Scientist: A lone phenylalanine stands out on the helical site of our target, ubiquinol-cytochrome C reductase from the Klebsiella/Raoultella group.

The target sequence is: MSLYNDLVRHEFGKGATVDELEGIQNRMDEAVSDLLLGISAIGSLMFWATDNDNYTEETAKGDMRKIGAMLGTIGEVVLALNDTVANAGVCRSDCVKESKMRAGK

The starting 91-residue minibinder is: SKSLFRKVLLAILSVLVELRADVEAAGVFRFGLSEEDEEVTAELTLRRGEGVAEAIRESLEEAGIENIEIEVEEEEDEEGPRTTINITARN

In silico complex, binder last:
């Protein structure tokens, strides 16, 4: 699984702040949401497009293959972004725990 | 809600990514969300989609979805057999 592994992040740099990690999580969550909504919208457009006589069966078959390939690629991207959000969350939780241990003493 | 929609789509995409070398899109896909009923629906039409519905059920169960309805329809067109999978998920 090469694209997923190229995109997923497990490290966020020494000195990453809670605010920086939250920013990463928020931007990536928004991207995941946008892509999932886009996939849904494309499905709706495909449904309505097949009612058009000018959209031939031959063209539709080719487009469905292309869109299917795109779903595979977008799936890897979305899965990598979603897992990166989780990884950033773990890192952020660790930062909060360290801060509390120092303050508690 | 948006959380259910996200969980269902991610679970479905996870299966499609895992199996994509063995499956092929063969028709329309659709996703729907009813916030009043807290229900997500999906329709997928695939070639070589054997076992995909079972994999989707398992993925949804792993995501914590308790109420899963899956219907499978087998059809044939000019390119050969195709499978339509209809999913309804509620929390």
């Amino acid at each position: 699984m090469s694209l997923y592994n190229d995109l997923v992040r497990h490290e966020f740099g020494k000195g990453a702040t809670v605010d920086e990690l939250e920013g990463i999580q928020n931007r990536m969550d928004e991207a995941v949401s946008d892509l999932l909504l886009g996939i849904s919208a494309i499905g709706s457009l495909m449904f309505w497009a097949t009612d058009n006589d000018n959209y031939t069966e031959e063209t539709a078959k080719g487009d469905m293959r292309k869109i299917g390939a795109m779903l595979g690629t977008i799936g890897e991207v979305v899965l990598a972004l979603n897992d990166t959000v989780a990884n950033a969350g773990v890192c952020r939780s660790d930062c909060v725990k360290e801060s509390k241990m120092r303050a508690g003493k | 809600s948006k959380s259910l929609f996200r969980k269902v789509l991610l679970a479905i995409l996870s299966v499609l990514v895992e199996l994509r070398a063995d499956v092929e899109a063969a028709g329309v896909f659709r996703f729907g969300l009813s916030e009043e009923d807290e229900e997500v629906t999906a329709e997928l039409t695939l070639r070589r989609g054997e076992g995909v519905a079972e994999a989707i059920r398992e993925s949804l169960e792993e995501a914590g979805i308790e109420n899963i309805e899956i219907e499978v329809e087998e059809e044939e067109d000019e390119e050969g057999p195709r499978t339509t999978i209809n999913i309804t998920a509620r929390n």

Colleague: Every structure and outcome here is a model's prediction, untested by experiment. Each variant carries substitutions in the binder and is compared with the template, the best design so far.

Scientist: What does F29M+G32F+R47E do, on the binder's first two strands?

Colleague: It is predicted to strengthen binding and becomes the template. The pose shifts: M29 gives up the old ring's hydrophobic patch around target I39, M46 and L71, and only grazes M64. Previously without steady contacts, position 32 now rests against target S44 and F47, and position 47 forms a salt bridge with target R65. Added burial and complementary charge may both help, but their effects aren't separated.

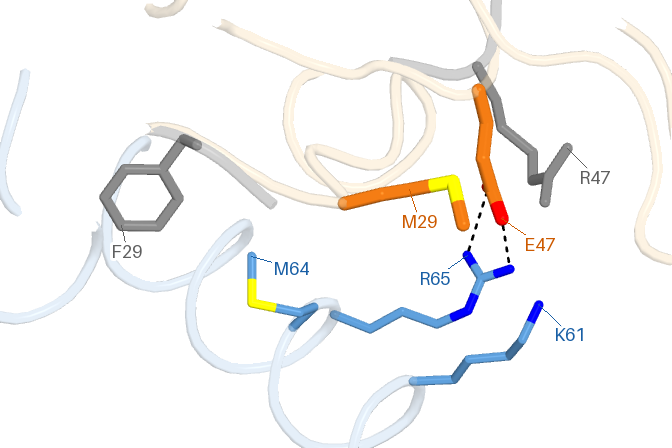
F29M+R47E near target K61, M64 and R65, with the old binder laid onto the new pose, old side chains gray, new ones orange and target residues blue. Each close-up shows one of several predicted models, with close polar atoms joined by dashes; the text follows the consensus of the predictions, so the two can differ.

Scientist: And L33V, on the first strand?

Colleague: It scores level with the template and isn't kept. Leucine only brushes target S40, whereas V33 makes a backbone hydrogen bond to it. Meanwhile, binder R30 loses target F47, possibly offsetting that gain.

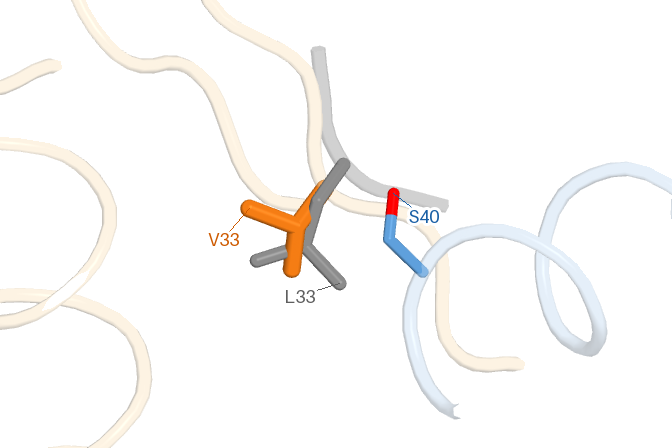
L33V beside target S40.

Scientist: What about L13F+R30K?

Colleague: That scores far below the template, with no reliable placement of the binder. In the template, L13 on the first helix lies against target I39 and G75, and R30 against target F47. A ring at 13 may crowd the target's helices, though the lysine could also contribute.

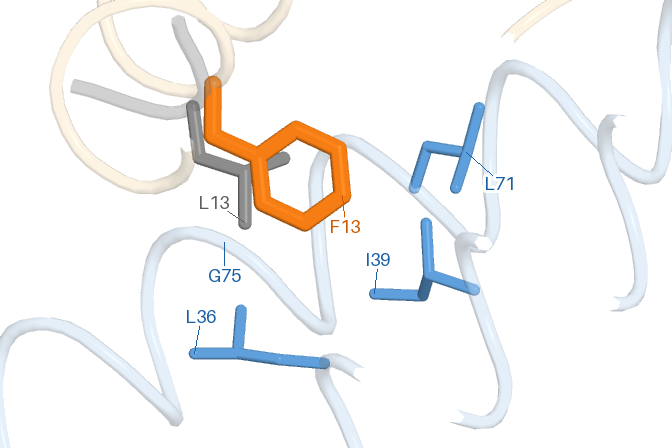
L13F among target L36, I39, L71 and G75.

Scientist: How does L10I+S14W+R30F fare?

Colleague: Predicted binding is about unchanged, so the template stays. I10 keeps target L36 and adds N82, W14 keeps target L79 and adds M1, and F30 keeps target F47 and adds M46. The contacts don't explain why this broader coverage brings no gain.

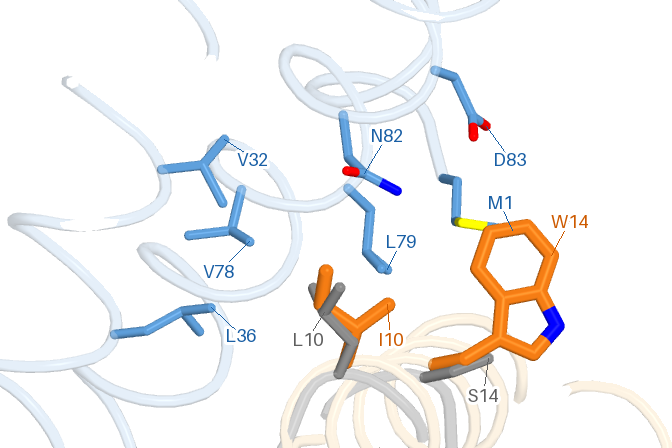
L10I+S14W near target M1, L36, L79 and N82.

Scientist: And L13N+S14W?

Colleague: The pair is predicted to weaken binding greatly. L13 and S14 had touched target I39, G75 and L79; now no dependable pose emerges. Since W14 is tolerated in the previous variant, suspicion falls on asparagine, a polar amide in a largely nonpolar spot.

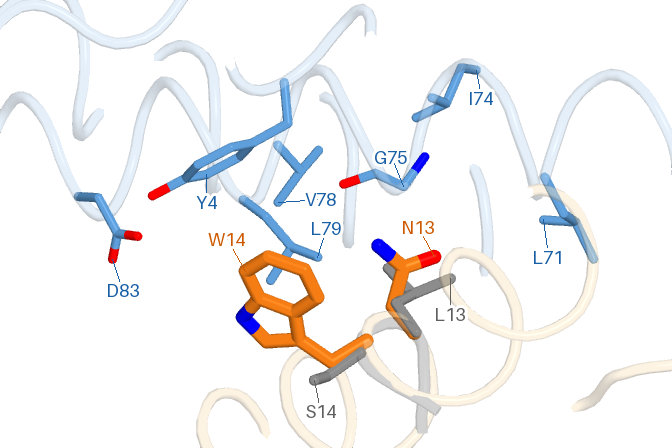
L13N+S14W laid onto the earlier design's pose, near target L71, G75 and L79.

Scientist: What does R30F do alone?

Colleague: It scores above the template and is carried forward. Arginine lay against target F47, while phenylalanine reaches both M46 and F47. An aromatic ring probably suits these greasy neighbours better than a charged side chain, even though binder V28 loses target L71.

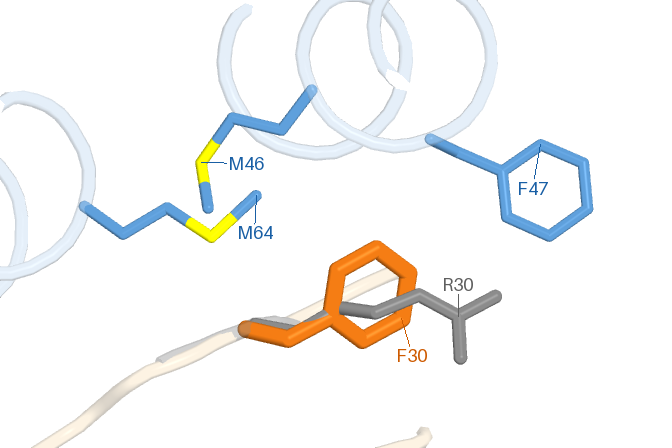
R30F with target M46, F47 and M64.

Scientist: What about L10Q, on the first helix?

Colleague: Binding is predicted to weaken sharply, and the variant is dropped. Leucine nestles against target L36, but with glutamine the binder has no trustworthy pose. Given that isoleucine is tolerated in an earlier combination, this position seems to need a hydrophobic side chain.

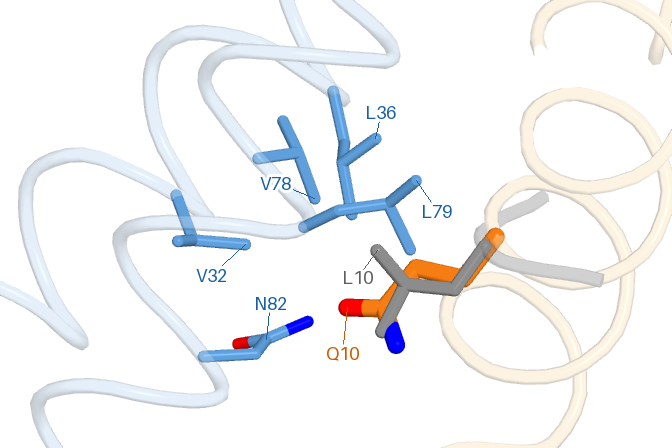
L10Q near target V32, L36, V78 and N82.

Scientist: And L9T+A21R+E24P?

Colleague: This one scores above the template and replaces it. On the first helix, T9 keeps target L36 but loses I39. Neither position 21 nor loop position 24 has a steady contact, before or after. Elsewhere, binder L33 gains a backbone hydrogen bond to target S40, V28 regains target L71, and R20 moves its hydrogen bond from the backbone of target G72 to that of A69. The benefit may be indirect, and no single substitution can be credited.

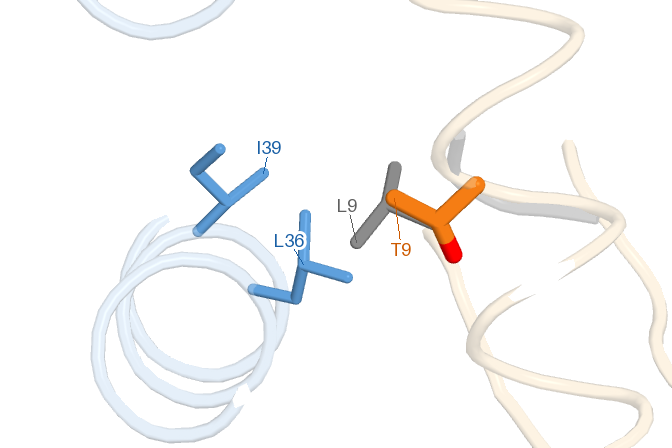
L9T beside target L36 and I39.

Scientist: How about S14K+F31L+E43L?

Colleague: It scores about the same, leaving the template in place. K14 touches target L79 as serine did, and binder position 43 has no steady contact either way. F31 covers target I39, I42, G43, M46, I67 and L71, the patch that binder F29 originally held. Leucine retains only L71, at surprisingly little apparent cost.

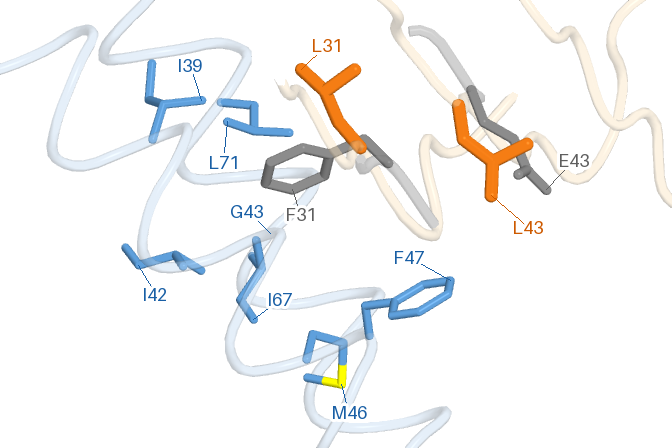
F31L+E43L with target I39, M46, I67 and L71.

Scientist: What happens with V17Y+R20K+F32T?

Colleague: It falls far below the template. Valine on the first helix fits against target G75, E76 and L79, while tyrosine keeps only E76, perhaps because it is too bulky. T32 trades target S44 and F47 for G43. K20 preserves arginine's contacts with target A69, G72 and T73, so the other two substitutions are likelier causes.

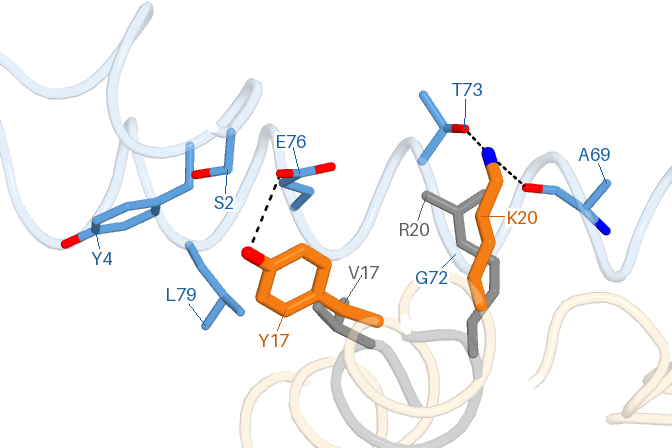
V17Y+R20K near target A69, G72, T73, E76 and L79.

Scientist: And F31L by itself?

Colleague: Predicted binding hardly moves, and the template keeps F31. Leucine again holds only target L71 out of the ring's broad patch, while binder F32 gains target G43. A smaller hydrophobic side chain apparently suffices here.

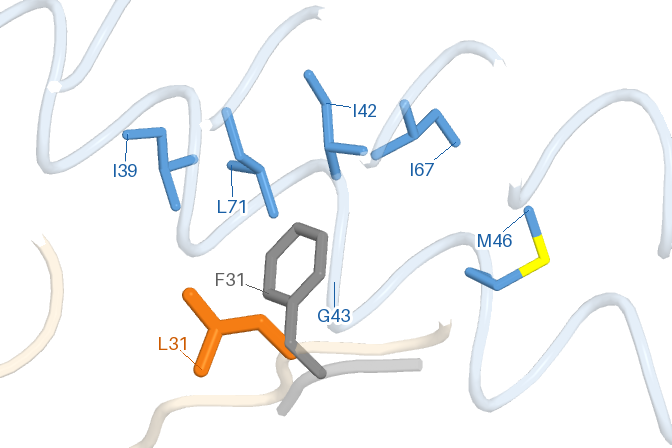
F31L among target I39, I42, G43, M46, I67 and L71.

Scientist: What does G27A+F32L do, on the same strand?

Colleague: It is predicted to strengthen binding, and both substitutions enter the template. A27 grazes target R65, where glycine had no steady contact. L32 keeps target S44 and F47 and adds G43. Leucine may fit closer to the helix, or alanine may stiffen the strand.

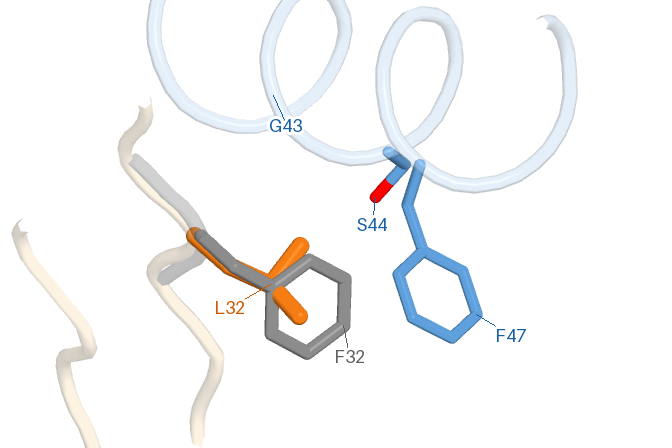
F32L against target G43, S44 and F47.

Scientist: And R21A+F31G+L32S?

Colleague: That scores far below the template. R21 by now has a salt bridge with target E76 and a hydrogen bond to target S2, and alanine loses both. G31 and S32 merely skim target G43, giving up the hydrophobic patch, and binder F30 loses target F47. Both the lost burial and the lost charge pair plausibly matter.

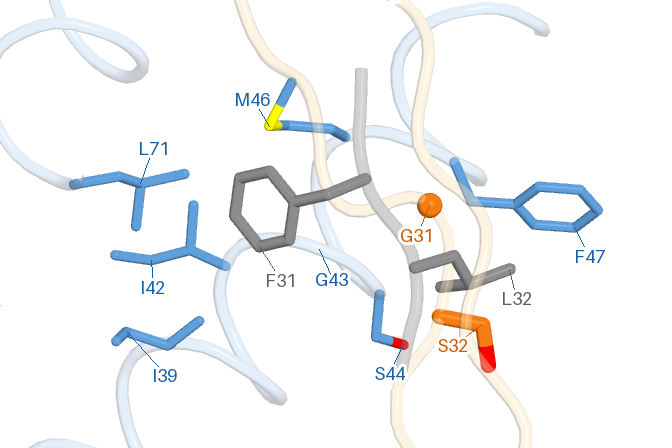
F31G+L32S near target I39, G43, M46, F47 and L71.

Scientist: What about R20T, on the first helix?

Colleague: It is predicted to weaken binding, so arginine stays. R20 lies against target G72 and hydrogen-bonds to T73, whereas threonine scarcely reaches G72, suggesting it is too short. Binder F31 also loses part of its patch.

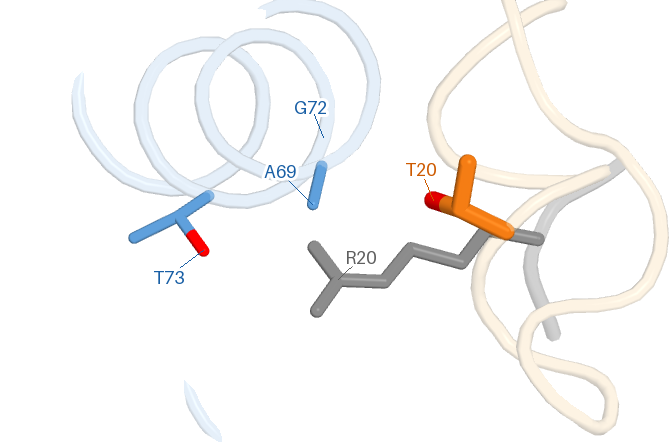
R20T near target A69, G72 and T73.

Scientist: And E47Q, on the second strand?

Colleague: It scores on a par with the template, which keeps E47. Glutamine loses the salt bridge to target R65 and forms nothing steady instead. That bridge therefore seems to add little, as is common where water competes for charges.

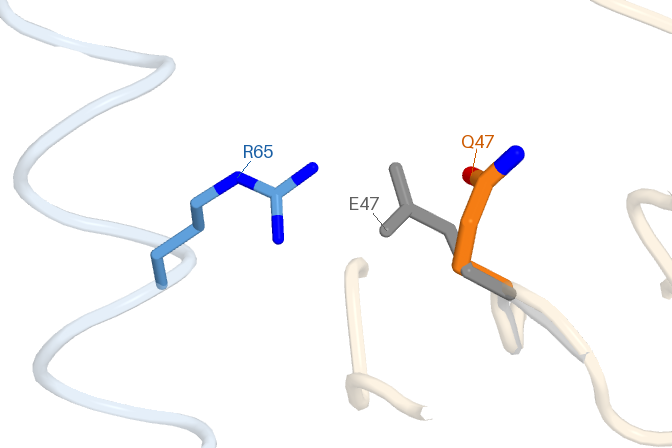
E47Q beside target R65.

Scientist: What does L33V do on this template?

Colleague: Here it is predicted to strengthen binding and is kept. L33 already has the backbone hydrogen bond to target S40; valine retains it and also sits snugly against that serine. Binder F5 gains target L37, although V28 and F31 lose some contacts. Valine favors strands, but the same substitution is neutral earlier, so its benefit seems to depend on its surroundings.

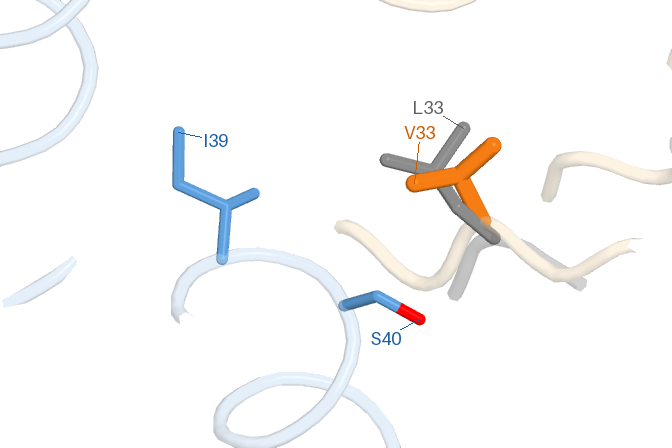
L33V with target I39 and S40.

Scientist: Which design is best overall?

Colleague: That one, which scores far above the start and has a confidently predicted interface. It carries L9T+A21R+E24P+G27A+F29M+R30F+G32L+L33V+R47E.

Its sequence is: SKSLFRKVTLAILSVLVELRRDVPAAAVMFFLVSEEDEEVTAELTLERGEGVAEAIRESLEEAGIENIEIEVEEEEDEEGPRTTINITARN

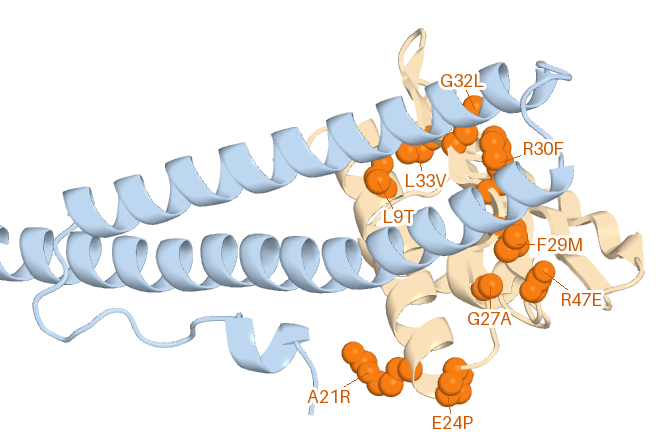
The final complex, with the target pale blue, the binder pale orange and side chains that differ from the start as orange spheres.

Scientist: So what does this target want from a binder?

Colleague: The predictions favor a helix and a strand presenting nonpolar faces. On the binder's helix, aliphatic L10, L13 and V17 cover target L36, G75 and L79. Long, basic side chains flank them: R20 reaches the backbone of target A69, R21 pairs with target E76, and R6, never varied, pairs with target D29.

On the strand, they favor an aromatic at 30 against target M46 and F47, phenylalanine or leucine at 31 against target L71, leucine at 32 over target G43, S44 and F47, and valine at 33 beside target S40. The salt bridge to target R65 looks optional.

They disfavor a polar residue at binder position 10 and a short one at 20. Judging only from combined substitutions, they also disfavor rings at 13 or 17, an amide at 13, and tiny or polar residues at 31 and 32.